# Fitting a nanobody to a winged helix-turn-helix domain

The binder covers a helix face and a neighbouring strand edge on a winged helix-turn-helix domain-containing protein from Betaproteobacteria. All structures and binding changes here are computed, and none is confirmed by measurement.

Target: MPSQRTARVGAQAVDLTVTEFNLLEYLLRNADRAVSKDDLSLQVLGRPRMPYDRSLDVHVGNLRQKLSAAGAPESMIATVWGFGYRLDAQQAE

Starting nanobody: DVQLQASGGGSVQAGGSLRLSCVASQNILLFRSIGWYRQVPGSQRERVALINSALTLLAGSVEGRFTISRDNAKNSIYLQMNNLKPEDSAVYYCRAWKSGGYWGQGTQVTVSS

Modelled complex:
């Protein structure tokens, strides 16, 4: 039986994969501060980021789609070009 | 310097409920996030729940049974724990994330079968 991992945007539940949950948790701990792709790969994916590795970007895209479908603003997870990603908690208000 | 005071632990039978409280020494809107962790002796502390203004997260093991909430006017967060099981027995800690992570004092939860 797969274990469920849940985020909530307001009252709306969002079911996440293990990787999406860990990604969101790490961004949430660092809300409003940009986190590098290197840190996210190491801390969330468990491996150093290699050139042309797009897997982190795919996970972020999937996470964005799930949160947006639950009513989160599309800007909630911002891309910081050339660096990484940031969860913008203040825009959720 | 962040200080956190957790309370509300106690002993209950399986199936029971408890409500934990954590009061912060600062406006909790200044934190990146705040939440609950728990620890069984001999194990690492595990994440139970996190909350900020954007969303909440709950560990899968407590989904559907625990609810995290906050009261900004009281600088407090709460963990409503329903349908408690013996495996929920642990010391529960609140933790706030600002520049780093800050721990509160623990509150013991004991669930007897």
């Amino acid at each position: 039986m797969p274990s469920q991992r849940t985020a909530r945007v307001g009252a709306q539940a969002v079911d996440l994969t293990v990787t999406e949950f860990n990604l969101l948790e790490y961004l949430l701990r660092n809300a409003d501060r940009a986190v590098s792709k290197d840190d996210l790969s190491l801390q969330v994916l468990g491996r150093p980021r290699m050139p042309y590795d797009r897997s982190l970007d795919v996970h972020v895209g999937n996470l964005r789609q799930k949160l947006s479908a639950a009513g989160a603003p599309e800007s909630m997870i911002a891309t910081v070009w050339g660096f990484g990603y940031r969860l913008d908690a203040q825009q959720a208000e | 310097d962040v200080q956190l005071q957790a309370s509300g632990g106690g002993s209950v039978q399986a199936g029971g409920s408890l409500r934990l409280s954590c009061v912060a020494s600062q406006n909790i809107l200044l934190f990146r996030s705040i939440g609950w962790y728990r620890q069984v002796p001999g194990s690492q502390r595990e994440r139970v729940a996190l909350i900020n203004s954007a969303l909440t997260l709950l560990a899968g093991s407590v989904e559907g049974r625990f609810t995290i909430s906050r009261d900004n006017a009281k600088n407090s967060i709460y963990l409503q724990m329903n349908n408690l099981k013996p495996e929920d027995s642990a010391v529960y800690y609140c933790r706030a994330w600002k520049s780093g992570g800050y721990w509160g004092q623990g509150t013991q939860v004991t669930v007897s079968s």

Numbering is sequential along each chain, without an antibody scheme. Substitutions are always in the binder, and each mutant is made from the parent, the best design so far.

## Mutant 1

Do Leu50 to Lys, Leu57 to Trp and Leu58 to Lys improve on the parent?

Prediction: No, a large step backward. In the parent, CDR2's Leu50 and Leu57 lie against target Leu28, and Leu58 pairs backbones with target Thr6. Charge and bulk may disrupt this fit, but no reliable pose emerges.

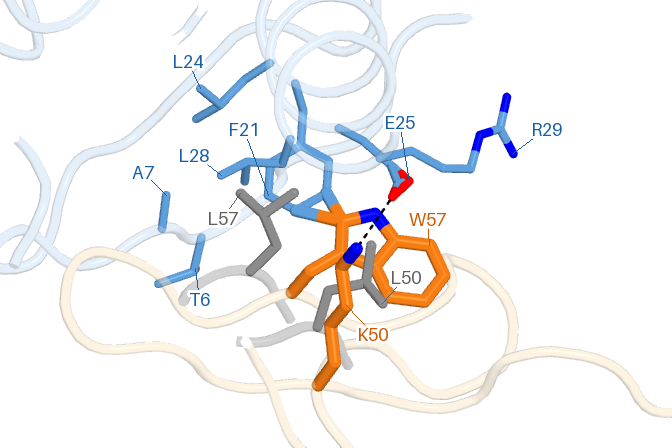
Leu57 to Trp and Leu50 to Lys near target Phe21, Glu25 and Leu28, with old side chains gray, new ones orange and target residues blue. The close-ups each come from a single predicted structure, whose polar contacts are dashed; the text follows the consensus of the predictions, so the two can differ.

## Mutant 2

Do Arg32 to Gly, Leu50 to Phe, Leu55 to Trp and Leu57 to Ile damage binding?

Prediction: They do; binding suffers badly. The parent's Leu55 rests on target Leu24 and Leu28, where a large ring may not fit. The mutant's placement is uncertain, so blame cannot be assigned.

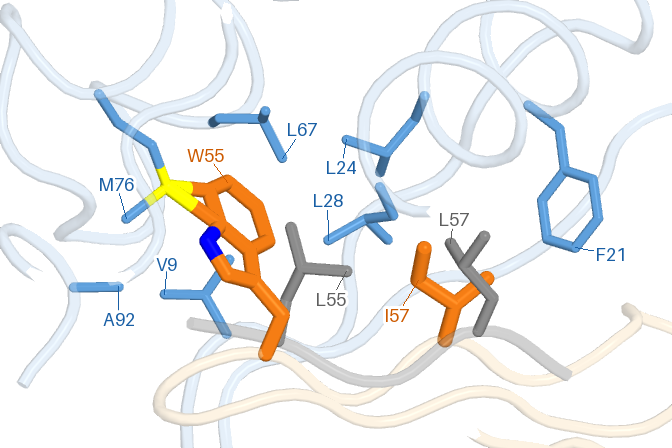
Leu57 to Ile and Leu55 to Trp near target Phe21, Leu24 and Leu28.

## Mutant 3

Do Arg32 to Gly, Ala59 to Leu and Ser99 to Gln enhance affinity?

Prediction: No, it is diminished. Positions 59 and 99 have little target contact in the parent, whereas CDR1's Arg32 hydrogen-bonds to the backbone of target Ala31. Removing that side chain may matter, though no dependable pose confirms it.

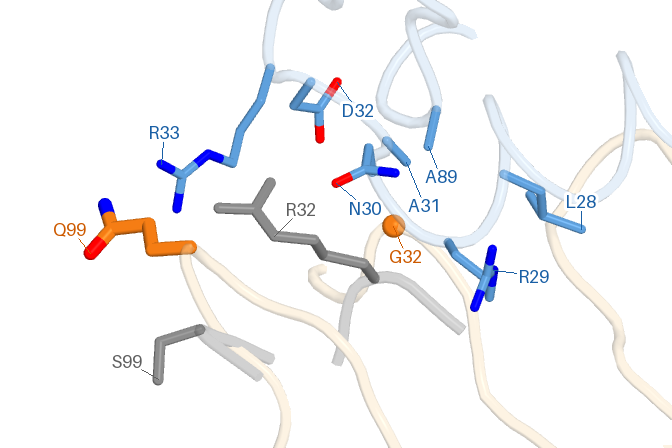
Arg32 to Gly and Ser99 to Gln near target Ala31 and Arg33.

## Mutant 4

Do Ser33 to Thr, Leu50 to Ala, Ala54 to Asp and Leu55 to Tyr damage the interface?

Prediction: Yes, binding likely suffers greatly, and the pose is unresolved. Ala50 offers less cover for target Leu28, while Asp54 puts charge where alanine meets target Met76. Either could be costly.

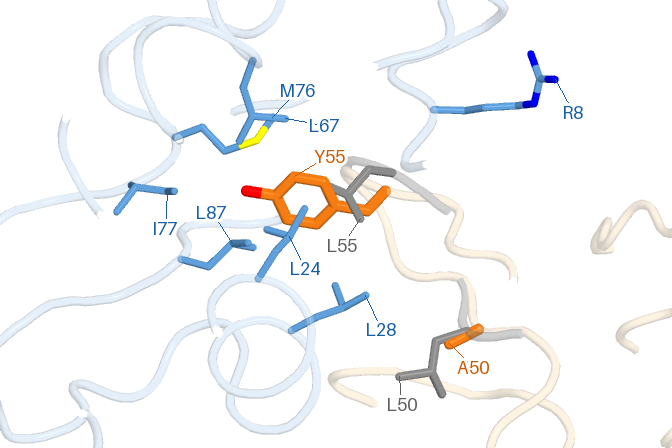
Leu55 to Tyr and Leu50 to Ala, laid onto the parent's pose, near target Leu24 and Leu28.

## Mutant 5

Are Arg32 to His, Leu55 to Phe, Leu57 to Tyr and Ser99 to Tyr an improvement?

Prediction: No, a major setback. Rings replace two leucines that contact the target helix, so crowding is plausible, although the mutant cannot be placed reliably.

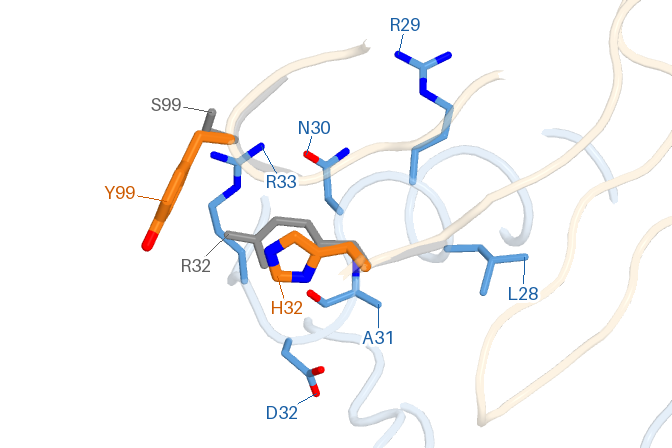
Arg32 to His and Ser99 to Tyr, laid onto the parent's pose, near target Ala31 and Arg33.

## Mutant 6

Do Leu58 to Tyr and Ser99 to Arg harm binding?

Prediction: They do, severely. CDR3's Ser99 grazes target Arg33, so arginine might bring charge repulsion. Without a trustworthy pose, that remains an inference.

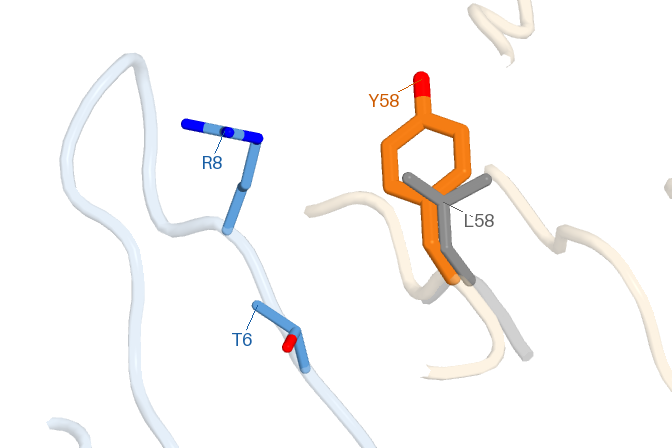
Leu58 to Tyr near target Thr6 and Arg8.

## Mutant 7

Do Asn52 to Trp and Trp97 to Tyr raise affinity?

Prediction: No, it falls sharply. The parent's Asn52 touches target Leu28, and Trp97 rests on target Arg29. No clear pose remains to show which substitution hurts.

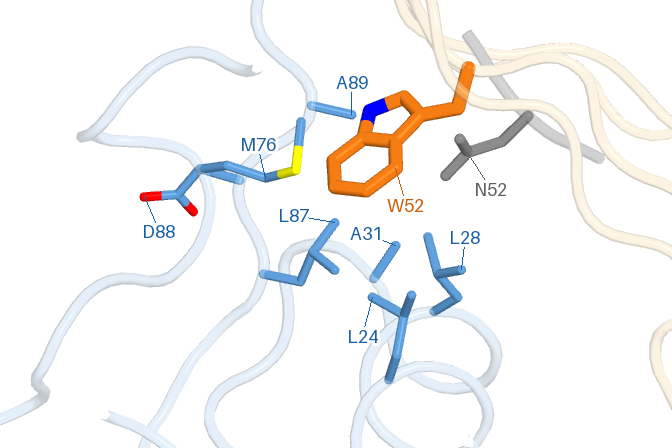
Asn52 to Trp near target Leu28, Leu87 and Ala89.

## Mutant 8

Do Ala54 to Ile and Thr56 to Ser weaken the interface?

Prediction: No, they likely benefit binding. Ile54 retains contact with target Met76 and Ala89 and adds a backbone hydrogen bond to target Gly10. Ser56 preserves the backbone bond to target Arg8. The pair may extend the strand pairing, and this mutant becomes the parent.

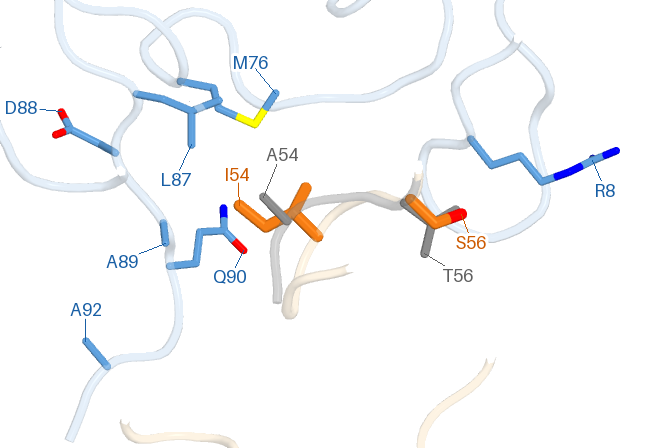
Ala54 to Ile and Thr56 to Ser near target Arg8, Met76 and Ala89.

## Mutant 9

Do Leu58 to Tyr and Lys98 to Arg improve on the parent?

Prediction: No, a step backward. Tyr58 keeps the backbone bond to target Thr6 and adds packing on target Arg8, while Arg98, like lysine, only brushes target Arg33. These contacts do not explain the decline.

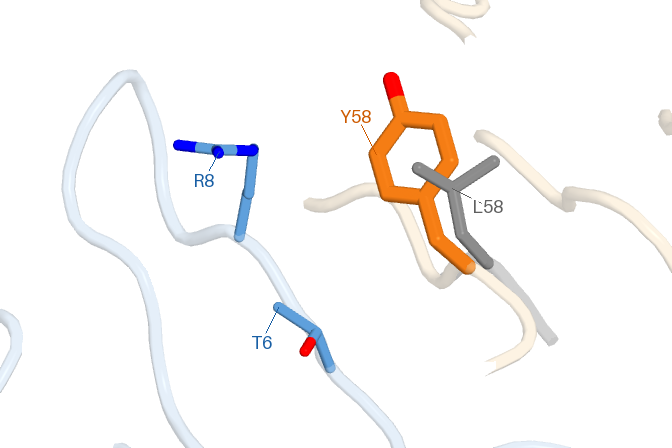
Leu58 to Tyr beside target Thr6 and Arg8.

## Mutant 10

Do Arg32 to Pro, Ser33 to Thr, Leu57 to Ile and Ser99 to Gly damage binding?

Prediction: They don't; binding improves. Pro32 gives up a hydrogen bond but removes a positive charge near target Arg33, and packs against target Ala31, Asp32 and Ala89. Thr33 hydrogen-bonds to the backbone of target Leu28, and Gly99's backbone bonds to target Arg33. Ile57 keeps leucine's contacts with target Ala7, Phe21, Leu24, Glu25 and Leu28. Reduced repulsion and added bonds may both help, and all four substitutions carry forward.

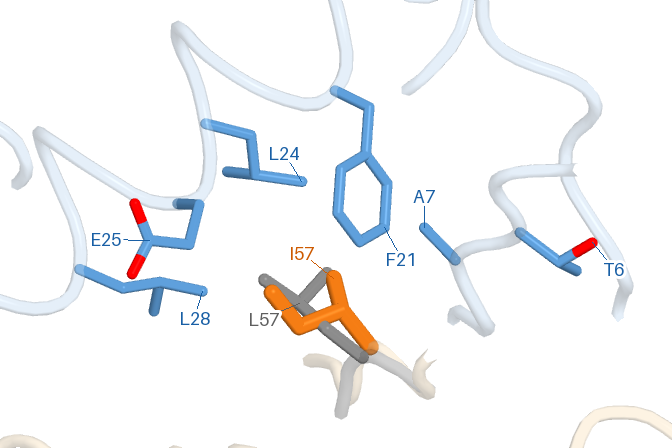
Leu57 to Ile among target Ala7, Phe21, Leu24 and Leu28.

## Mutant 11

Do Pro32 to Asn, Asn52 to Tyr and Gly99 to Asp enhance affinity?

Prediction: No, it is comparable. Tyr52 reaches beyond target Leu28 to hydrogen-bond with the backbones of target Asp88 and Ala89. However, Asn32 loses proline's packing and Asp99 loses the bond to target Arg33. Gains and losses may cancel, and the parent stays.

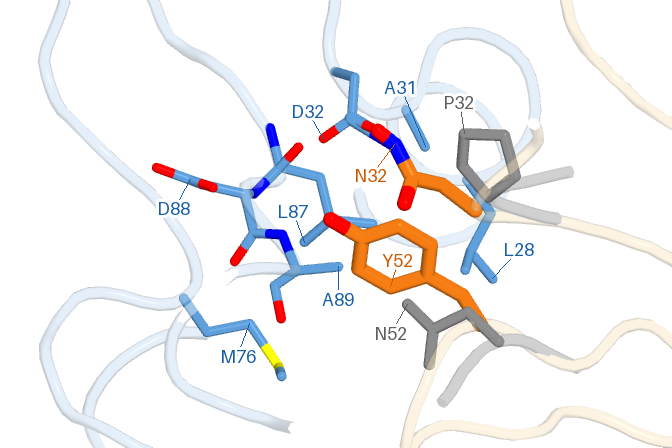
Asn52 to Tyr and Pro32 to Asn near target Asp32, Asp88 and Ala89.

## Mutant 12

Do Leu50 to Lys and Ser56 to Gln damage the interface?

Prediction: Yes, binding likely suffers heavily, with no settled pose. Ser56 binds target Arg8 through backbone atoms, which glutamine shares. Lysine beside the nonpolar target Leu28 therefore seems the likelier problem, though it is never tested alone.

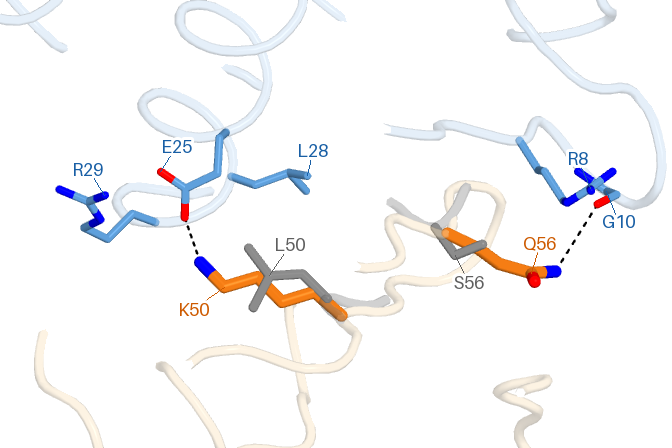
Ser56 to Gln and Leu50 to Lys near target Arg8, Glu25 and Leu28.

## Mutant 13

Are Leu29 to Gly, Ile57 to Val and Gly99 to Lys an improvement?

Prediction: No, a large step backward. The shorter Val57 loses target Glu25, although binder Leu50 picks it up. Lys99's backbone bonds to target Asp32 instead of Arg33. Binder position 29 has no steady contact either way, but glycine could loosen CDR1. These modest shifts hardly explain so large a loss.

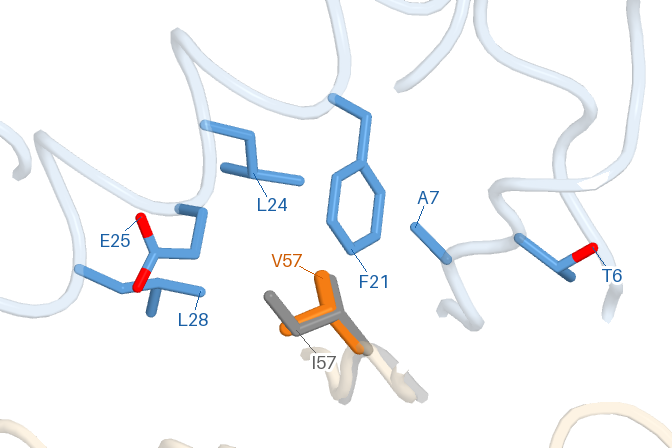
Ile57 to Val near target Phe21, Glu25 and Leu28.

## Mutant 14

Do Ser53 to Gly and Trp97 to Phe harm binding?

Prediction: They don't; binding improves. Position 53 remains peripheral, and Phe97 still lies against target Arg29. Binder Ile54 trades target Ala72 and Pro73 for Val9 and a renewed backbone bond to Gly10. Glycine may let CDR2 settle along the strand, and both substitutions are kept.

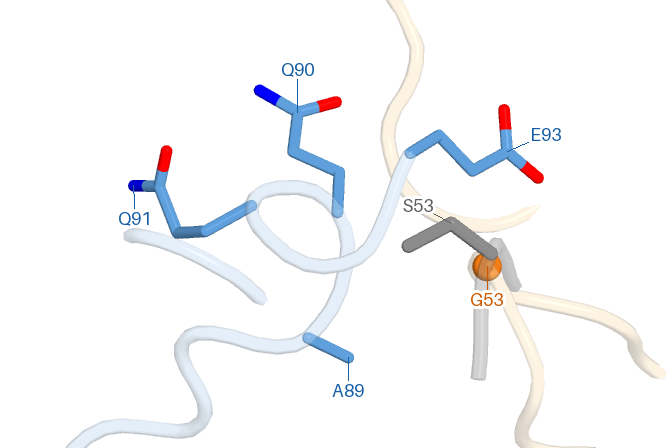
Ser53 to Gly near target Ala89 and Gln90.

## Mutant 15

Do Ile34 to Val, Asn52 to Ser and Leu58 to Tyr enhance affinity?

Prediction: Yes, it is enhanced. Tyr58 restores the backbone bond to target Thr6, Ser52 eases away from target Leu28 and Ala89, and Val34 makes no lasting target contact. Better strand pairing may contribute, but Tyr58 also appears in two weaker mutants, so context seems to matter. All three carry forward.

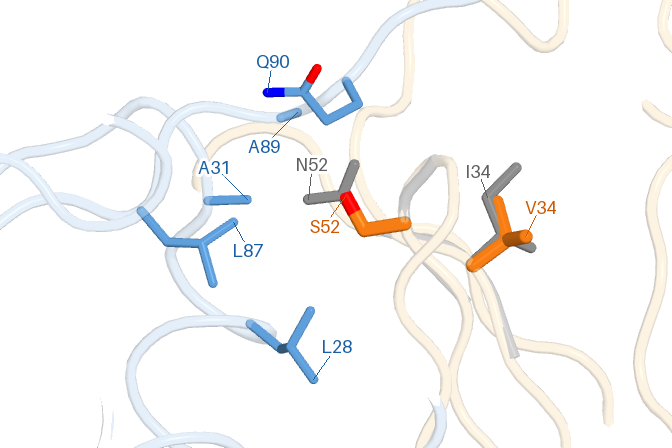
Asn52 to Ser and Ile34 to Val near target Leu28, Leu87 and Ala89.

## Mutant 16

Do Ile54 to Leu and Leu55 to His damage the interface?

Prediction: Yes, binding likely suffers greatly. Leu54 preserves the contacts with target Val9 and Gly10, but His55 leaves target Leu24 and Leu28 for Leu67 and Met76. A polar ring probably suits this greasy site poorly.

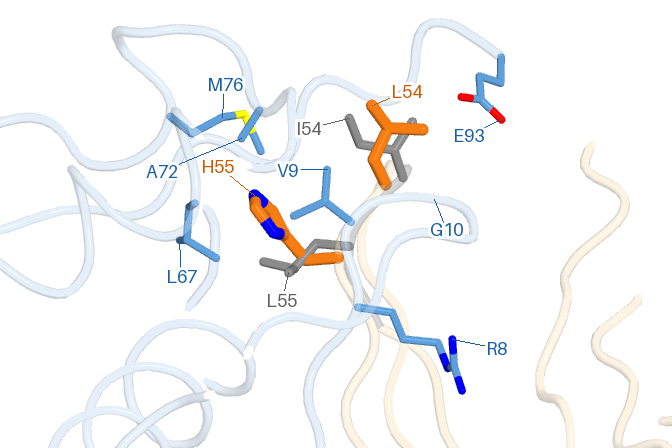
Leu55 to His and Ile54 to Leu near target Val9, Leu67 and Met76.

## What the target favors

Mutant 15 is the best design, with a confidently modelled interface and predicted binding far better than the start's.

Final nanobody: DVQLQASGGGSVQAGGSLRLSCVASQNILLFPTVGWYRQVPGSQRERVALISGILSIYAGSVEGRFTISRDNAKNSIYLQMNNLKPEDSAVYYCRAFKGGGYWGQGTQVTVSS

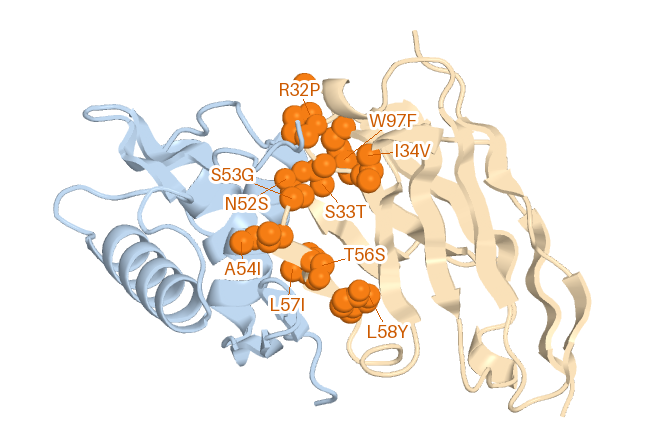
The final complex, with the target pale blue, the binder pale orange and side chains that differ from the start as orange spheres.

The predictions favor aliphatic side chains against target Phe21, Leu24 and Leu28, supplied by binder Leu50, Leu55 and Ile57. Alongside, binder Ile54, Ser56 and Tyr58 pair backbones with target Gly10, Arg8 and Thr6, and framework Arg47 and Glu63 form salt bridges with target Glu25 and Arg8.

Around the rim, the models favor compact, uncharged binder residues: Pro32 against target Ala31 and Asp32, Thr33 bonded to target Leu28, and Gly99. An aromatic residue at 97 covers target Arg29.

They disfavor replacing Leu50, putting rings at 55 or 57, shortening 57, and adding positive charge near target Arg33. Because every mutant combines substitutions, these preferences are inferred from patterns and none is isolated.